# Designing a minibinder against a SnoaL-like protein

An arginine stands on a loop of this target, a SnoaL-like domain-containing protein, where two helices of a 78-residue minibinder meet it. Every structure and outcome described here comes from computation, with nothing measured.

Target sequence: MTTLQDLATRLDQVEAELALHRLAHDYCVGADHRDPVRWEAIWTADAAWETSPDQIFTGIEAIRAAVEQQWQAFPIMQHATANHTVEIDGAAATGRSDVVVLVQLRDHRWIAGGGTYEDEYRREEGSWRIARRRVVRPFDLAPLAPSDGPVYVDEPARANARHADEPHQ

Starting binder: MEEEMREIFREEMEEARKVIENITEEEYREIRRELSRALRAFIRNQDKMPREEALREVRKALIHILDNFVIEAYRYQI

Backbone model:
């Protein structure tokens, strides 16, 4: 027999899945649009953002500082996340998604990257938040087109400067 | 013009600390070494172009070199 309790449980499950998918979107929108309020709202206070095996940001203050450094480094960022699946167990959940990201550097080069996110989520005071996000299986960052950088043609012994407008194709 | 180029170098060294999270002392020294090498090349050749062009070109070169380190620092961070 399907009861009102059964239907309420199923609706709660659907609402939870939609909320968890929203977190994945808000991560991208918060980072890409430089929206610190949206960025901070998606994390638990004690969250861990593991951007590489060697780099973990713990707690909302560190996570906010880390994205601010990305905003300084990349004038433009655009994440596209897809293939988000979640498993919900009460007030806890896990998830996995894929991502492609485009960034522009200060020298105007465009770099493409990507990888997979493995997530842990927690429901706190009626809201789902990311408790842990780990980047796994990342692609190496790669230029979308070759860039040789600036070339200073009057410095044949110069080692490190290349001009972006060099006529290489 | 040399002092202005050195100011641009200092600006980019400050930028390195802003944009590279958890920069190590070794990484900072390597960045300084590479930017210094480029700076010295521009200073040696500063009389081969107009002042405004020379300052623009050194800035572009130092930014490009620092951006190579930014790419490495964020290689696996998406």

That arginine is the target's Arg106. The binder's first helix lies along it and the target's Gln69 to Ala73, while the third helix covers the target's Leu105 to Ile111. The binder's tail reaches into strands carrying the target's Val101 and Val135. Each round mutates the incumbent, the best binder so far.

## Round 1: R17L and D67T

Binder Arg17 only grazes the target's Gln69. Binder Asp67, in the third helix, rests against the target's Leu105 and Asp107 and hydrogen-bonds to the backbone of Arg106 and Asp107. In silico, affinity falls far below that of the starting design, which stays.

The variant cannot be placed reliably on the target. Losing Asp67's backbone bonds is a plausible cause, but the mutations are not separated.

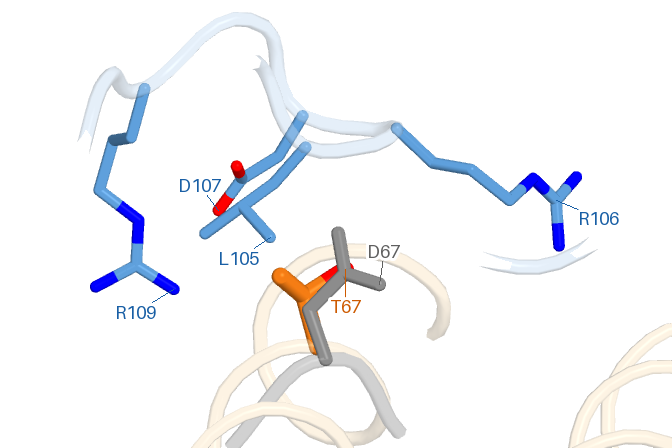
D67T beside target Leu105, Arg106, Asp107 and Arg109, with the old side chain gray, the new one orange and target residues blue. In every panel, a dashed line is a polar contact in that particular model; some don't hold up in repeat predictions, and the text doesn't count them.

## Round 2: I20L and A41I

Binder Ile20 brushes the target's Gln69, and Ala41, in the second helix, has no lasting contact. The binder is predicted to bind about as well as before, and the incumbent stays.

Neither new side chain holds onto the target, which probably explains the indifference, despite small contact gains in the tail.

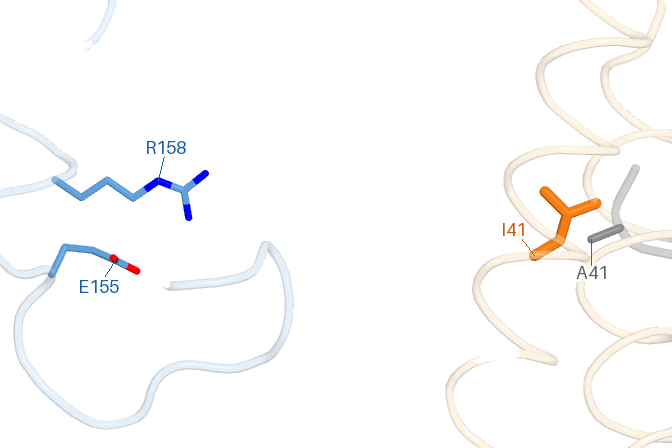
A41I with target Glu155 and Arg158.

## Round 3: L35M

Binder Leu35, in the second helix, makes no sustained contact with the target. The modelled complex is about equally stable, so leucine remains.

Methionine is likewise out of contact, and this hydrophobic swap seems to go unnoticed.

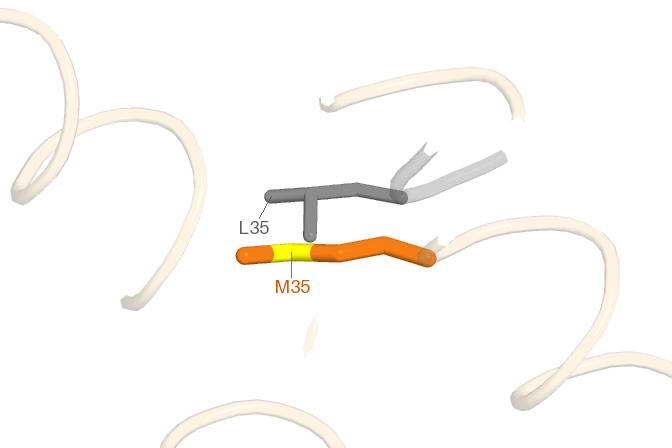
L35M, with no target residue near enough to draw.

## Round 4: E21P and I78F

Binder Glu21, in the loop after the first helix, lies against the target's Phe57 and hydrogen-bonds to Gln69. The terminal Ile78 nestles among the target's Val99, Val101, Gly114 and Val135. Predicted affinity improves greatly, and this variant becomes the incumbent.

Pro21 leans on the target's Gln55, which also gains a hydrogen bond from binder Asn22. Phe78 meets the target's Phe74, Val101, Val103 and Leu141. The aromatic ring may fill this hydrophobic pocket better and proline may stiffen the loop, but the credit cannot be divided.

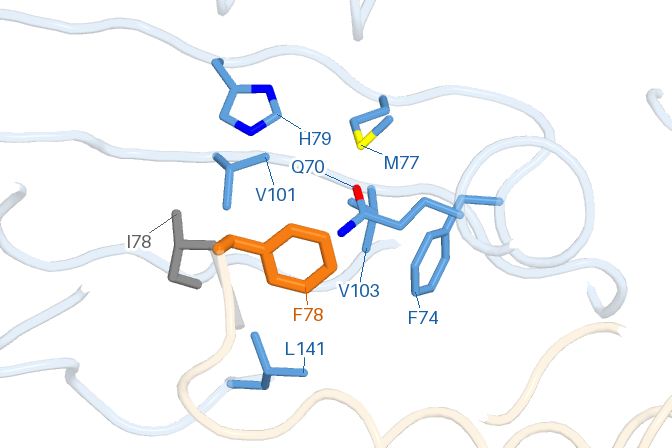
I78F among target residues including Phe74, Val101, Val103 and Leu141.

## Round 5: E12M and I63M

Binder Glu12, in the first helix, forms a salt bridge with the target's Arg106. Ile63, in the third helix, sits against the target's Arg106 and Asp107. The variant is predicted to engage the target far less tightly and is discarded.

Met63 keeps the same neighbours, whereas Met12 loses touch with the target. The broken salt bridge is the likelier cause, though Met63 may contribute.

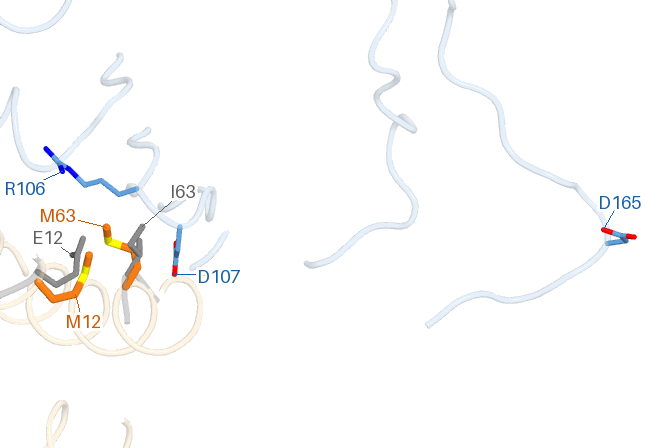
I63M and E12M with target Arg106, Asp107 and Asp165.

## Round 6: I63K

Binder Ile63, against the target's Arg106 and Asp107, now changes alone. Computed affinity declines, so isoleucine stays.

Lysine touches the same residues and binder Asp67 gains a salt bridge to Arg106, but binder Ile71 loses the target's Ile111. A flexible, positive side chain may sit less comfortably beside the arginine than a branched hydrophobic one.

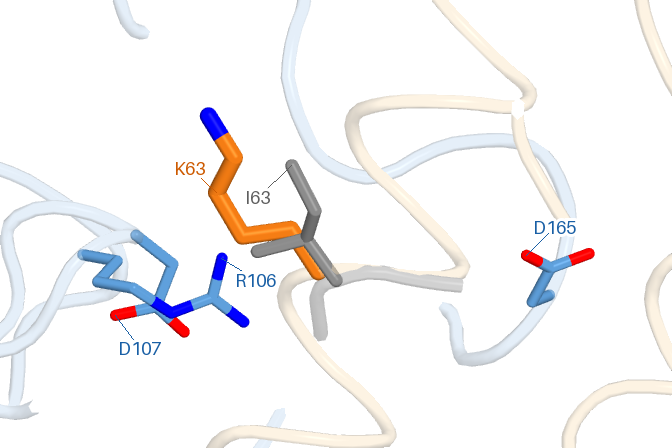
I63K with target Arg106, Asp107 and Asp165.

## Round 7: E12R

This mutation reverses the charge of binder Glu12, the salt-bridge partner of the target's Arg106. The binder ends up binding worse in the prediction, and glutamate is retained.

Arg12 finds no lasting partner. An attraction has presumably given way to repulsion.

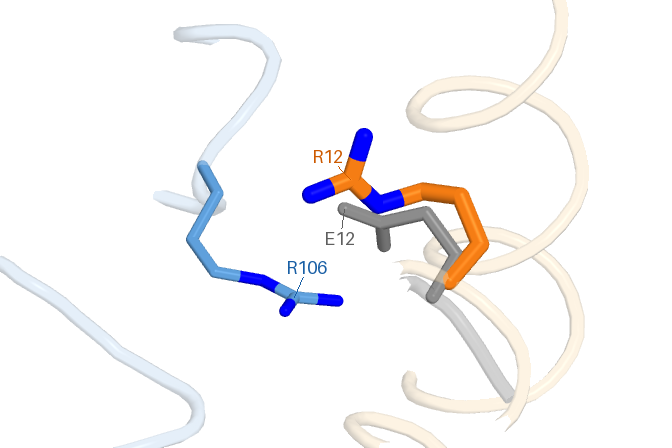
E12R with target Arg106.

## Round 8: K18L and Q77Y

Binder Lys18 makes a backbone hydrogen bond with the target's Gln69. Gln77, in the tail, hydrogen-bonds to the target's Thr51 and touches Ser52 and Gln55. The modelled complex is about as stable as before, and neither mutation is adopted.

Leu18 preserves the backbone bond. Tyr77 lies against the target's Thr51, Gln55 and Phe57 without the hydrogen bond, and binder Tyr76 loses some packing. Gains and losses may cancel.

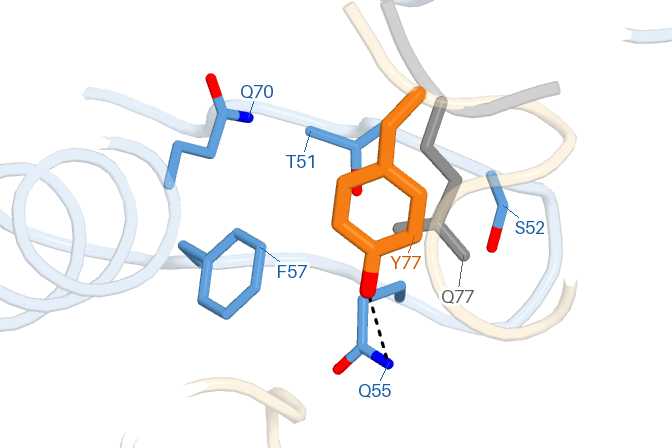
Q77Y with target Thr51, Ser52, Gln55, Phe57 and Gln70.

## Round 9: Y76G

Binder Tyr76, in the tail, covers the target's Pro138, Phe139 and Asp140. Predicted affinity improves, making this variant the incumbent.

Gly76 makes a backbone hydrogen bond to Asp140. The third helix gains contacts with the target's Leu105, Arg109 and Pro143, although binder Arg75 loses its salt bridge to Asp140 and binder Phe78 leaves Leu141. Glycine's small size and backbone freedom may let the tail and helix settle better.

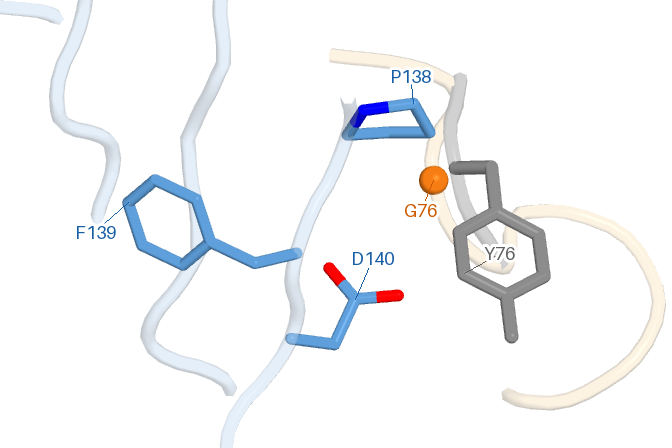
Y76G with target Pro138, Phe139 and Asp140.

## Round 10: P21S

Binder Pro21 rests on the target's Gln55 and Phe57. The serine variant is expected to engage the target less tightly, so proline remains.

Ser21 still touches Phe57 and adds hydrogen bonds with the target's Gln69 and, through backbone, Gln55. Proline's rigidity may be worth more than these polar contacts.

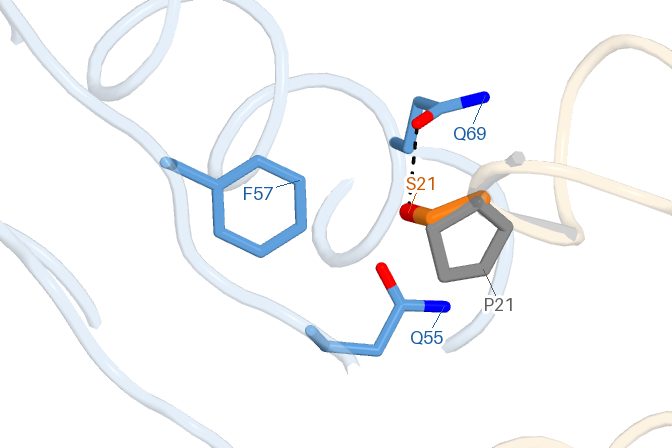
P21S with target Gln55, Phe57 and Gln69.

## Round 11: M49L

Binder Met49, in the loop before the third helix, is away from the target. In silico, affinity is on par with the incumbent, which stays.

Leucine is also out of reach, so little effect is unsurprising.

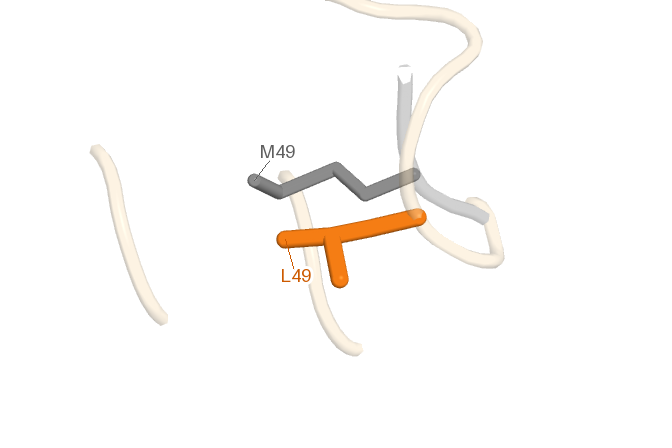
M49L, with no target residue in range to draw.

## Round 12: D67K

Binder Asp67 hydrogen-bonds to the backbone of the target's Arg106 and Asp107, despite lying near Asp107's like charge. The binder is predicted to bind far worse, and aspartate stays.

Lys67 forms a salt bridge with Asp107 but gives up the backbone bonds and approaches the target's positive Arg109. Binder His64 also loses hydrogen bonds to Asp107 and Arg109. Together with round 1, this suggests that a short carboxylate gripping the loop backbone matters more than pairing with Asp107's charge.

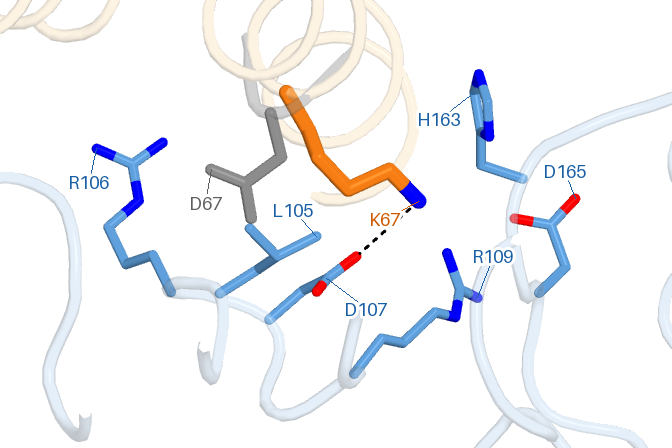
D67K with target residues including Leu105, Arg106, Asp107 and Arg109.

## Round 13: E15M

Binder Glu15, in the first helix, hydrogen-bonds to the target's Gln72 and forms a salt bridge with Arg106. The modelled complex is more stable, and this variant takes over as incumbent.

Met15 simply lies against Arg106. With binder Glu12 already answering the charge, hydrophobic cover for the arginine may be more useful here than another carboxylate.

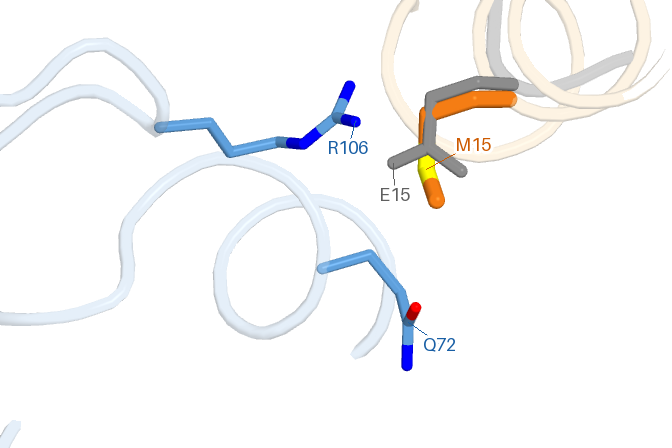
E15M with target Gln72 and Arg106.

## Round 14: I63M and G76A

Binder Ile63 adjoins the target's Arg106 and Asp107, and Gly76 has its backbone bond to the target's Asp140. Predicted affinity declines, and both mutations are dropped.

Met63 keeps its neighbours. Ala76 loses the bond and only skims the nearby surface, while binder Gln77 loses its hydrogen bond to the target's Thr51. Even a methyl group may disturb the tail, but Met63 could also be responsible.

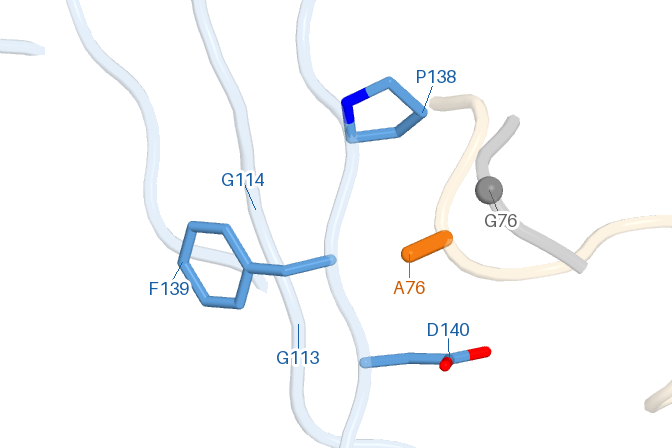
G76A with target residues including Gly114, Pro138, Phe139 and Asp140.

## Round 15: E12A

This mutation removes the carboxylate with which binder Glu12 pairs with the target's Arg106. The variant is predicted to hold the target less tightly and is set aside.

Ala12 makes no lasting contact, and binder His64 loses a hydrogen bond to the target's Arg109. Since alanine adds no repulsion, the salt bridge itself appears valuable.

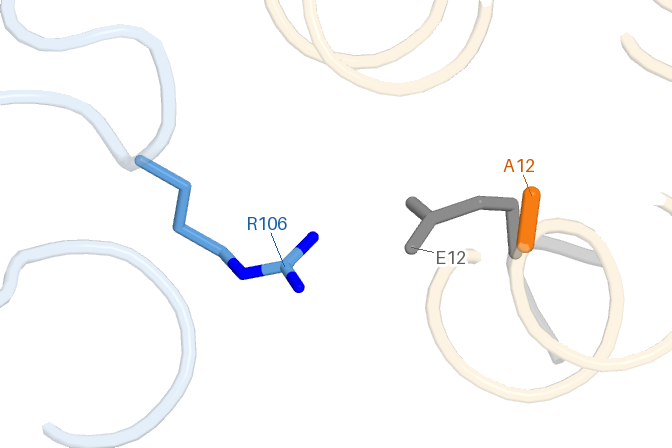
E12A with target Arg106.

## Round 16: E12D

Binder Glu12, paired with the target's Arg106, is shortened by one carbon. Computed affinity falls below the incumbent's, so glutamate stays.

Asp12 keeps the salt bridge, while the distant binder Phe78 loses a backbone bond to the target's Tyr117. The contacts offer no clear explanation, though glutamate's longer reach may give better geometry.

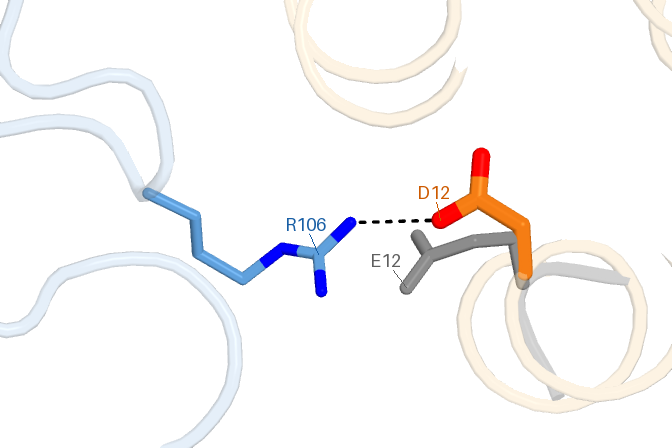
E12D with target Arg106.

## Round 17: N22Y and I71V

Binder Asn22 hydrogen-bonds to the target's Gln55, and Ile71, in the third helix, sits among the target's Leu105, Ile111 and Pro143. The binder is expected to bind about as well as before, and the incumbent stands.

Tyr22 trades the hydrogen bond for contact with the target's Phe57, and Val71 keeps the same hydrophobic neighbours. Added packing by binder Pro21 and Phe78 may offset binder His64's lost bonds to the target's Arg109.

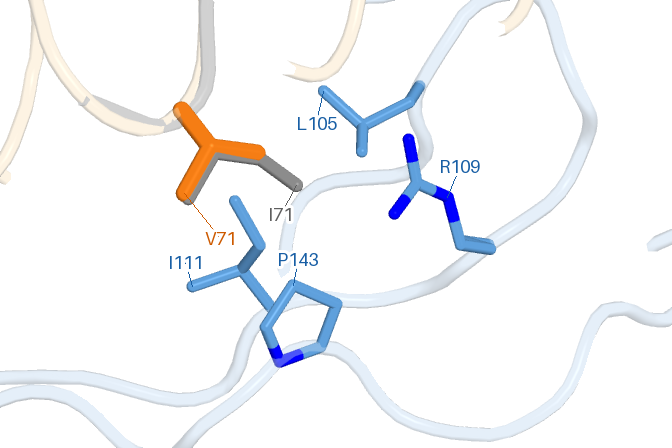
I71V with target Leu105, Arg109, Ile111 and Pro143.

## The resulting design

The best design is the round 13 incumbent, carrying E15M, E21P, Y76G and I78F. It is predicted to bind far better than the start, with a confidently modelled interface.

Final binder: MEEEMREIFREEMEMARKVIPNITEEEYREIRRELSRALRAFIRNQDKMPREEALREVRKALIHILDNFVIEAYRGQF

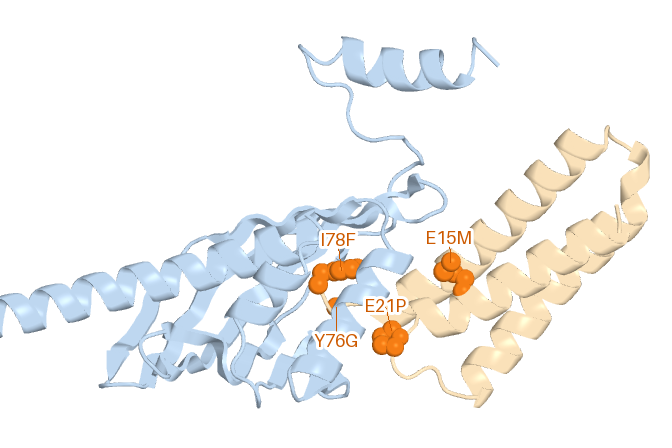
The final complex, with the target pale blue, the binder pale orange and side chains that differ from the start as orange spheres.

## What this target wants

Around the target's Arg106 loop, the predictions favor binder Glu12 for the salt bridge, Asp67 for bonds to the backbone, and hydrophobic cover from Met15 and Ile63. Binder His64 and Asn68 supply hydrogen bonds to the target's Arg109, and Val70 and Ile71 cover the nonpolar patch around the target's Leu105, although of these four only Ile71 is varied.

In the binder's loops, the predictions favor a rigid proline at 21, glycine at 76 and phenylalanine at 78 in the valine-lined pocket, with phenylalanine's benefit seen only alongside proline. They argue against positive charge at binder positions 12, 63 and 67, and against shortening or neutralizing Glu12. The swaps tried away from the interface, at binder positions 35, 41 and 49, bring no predicted gain.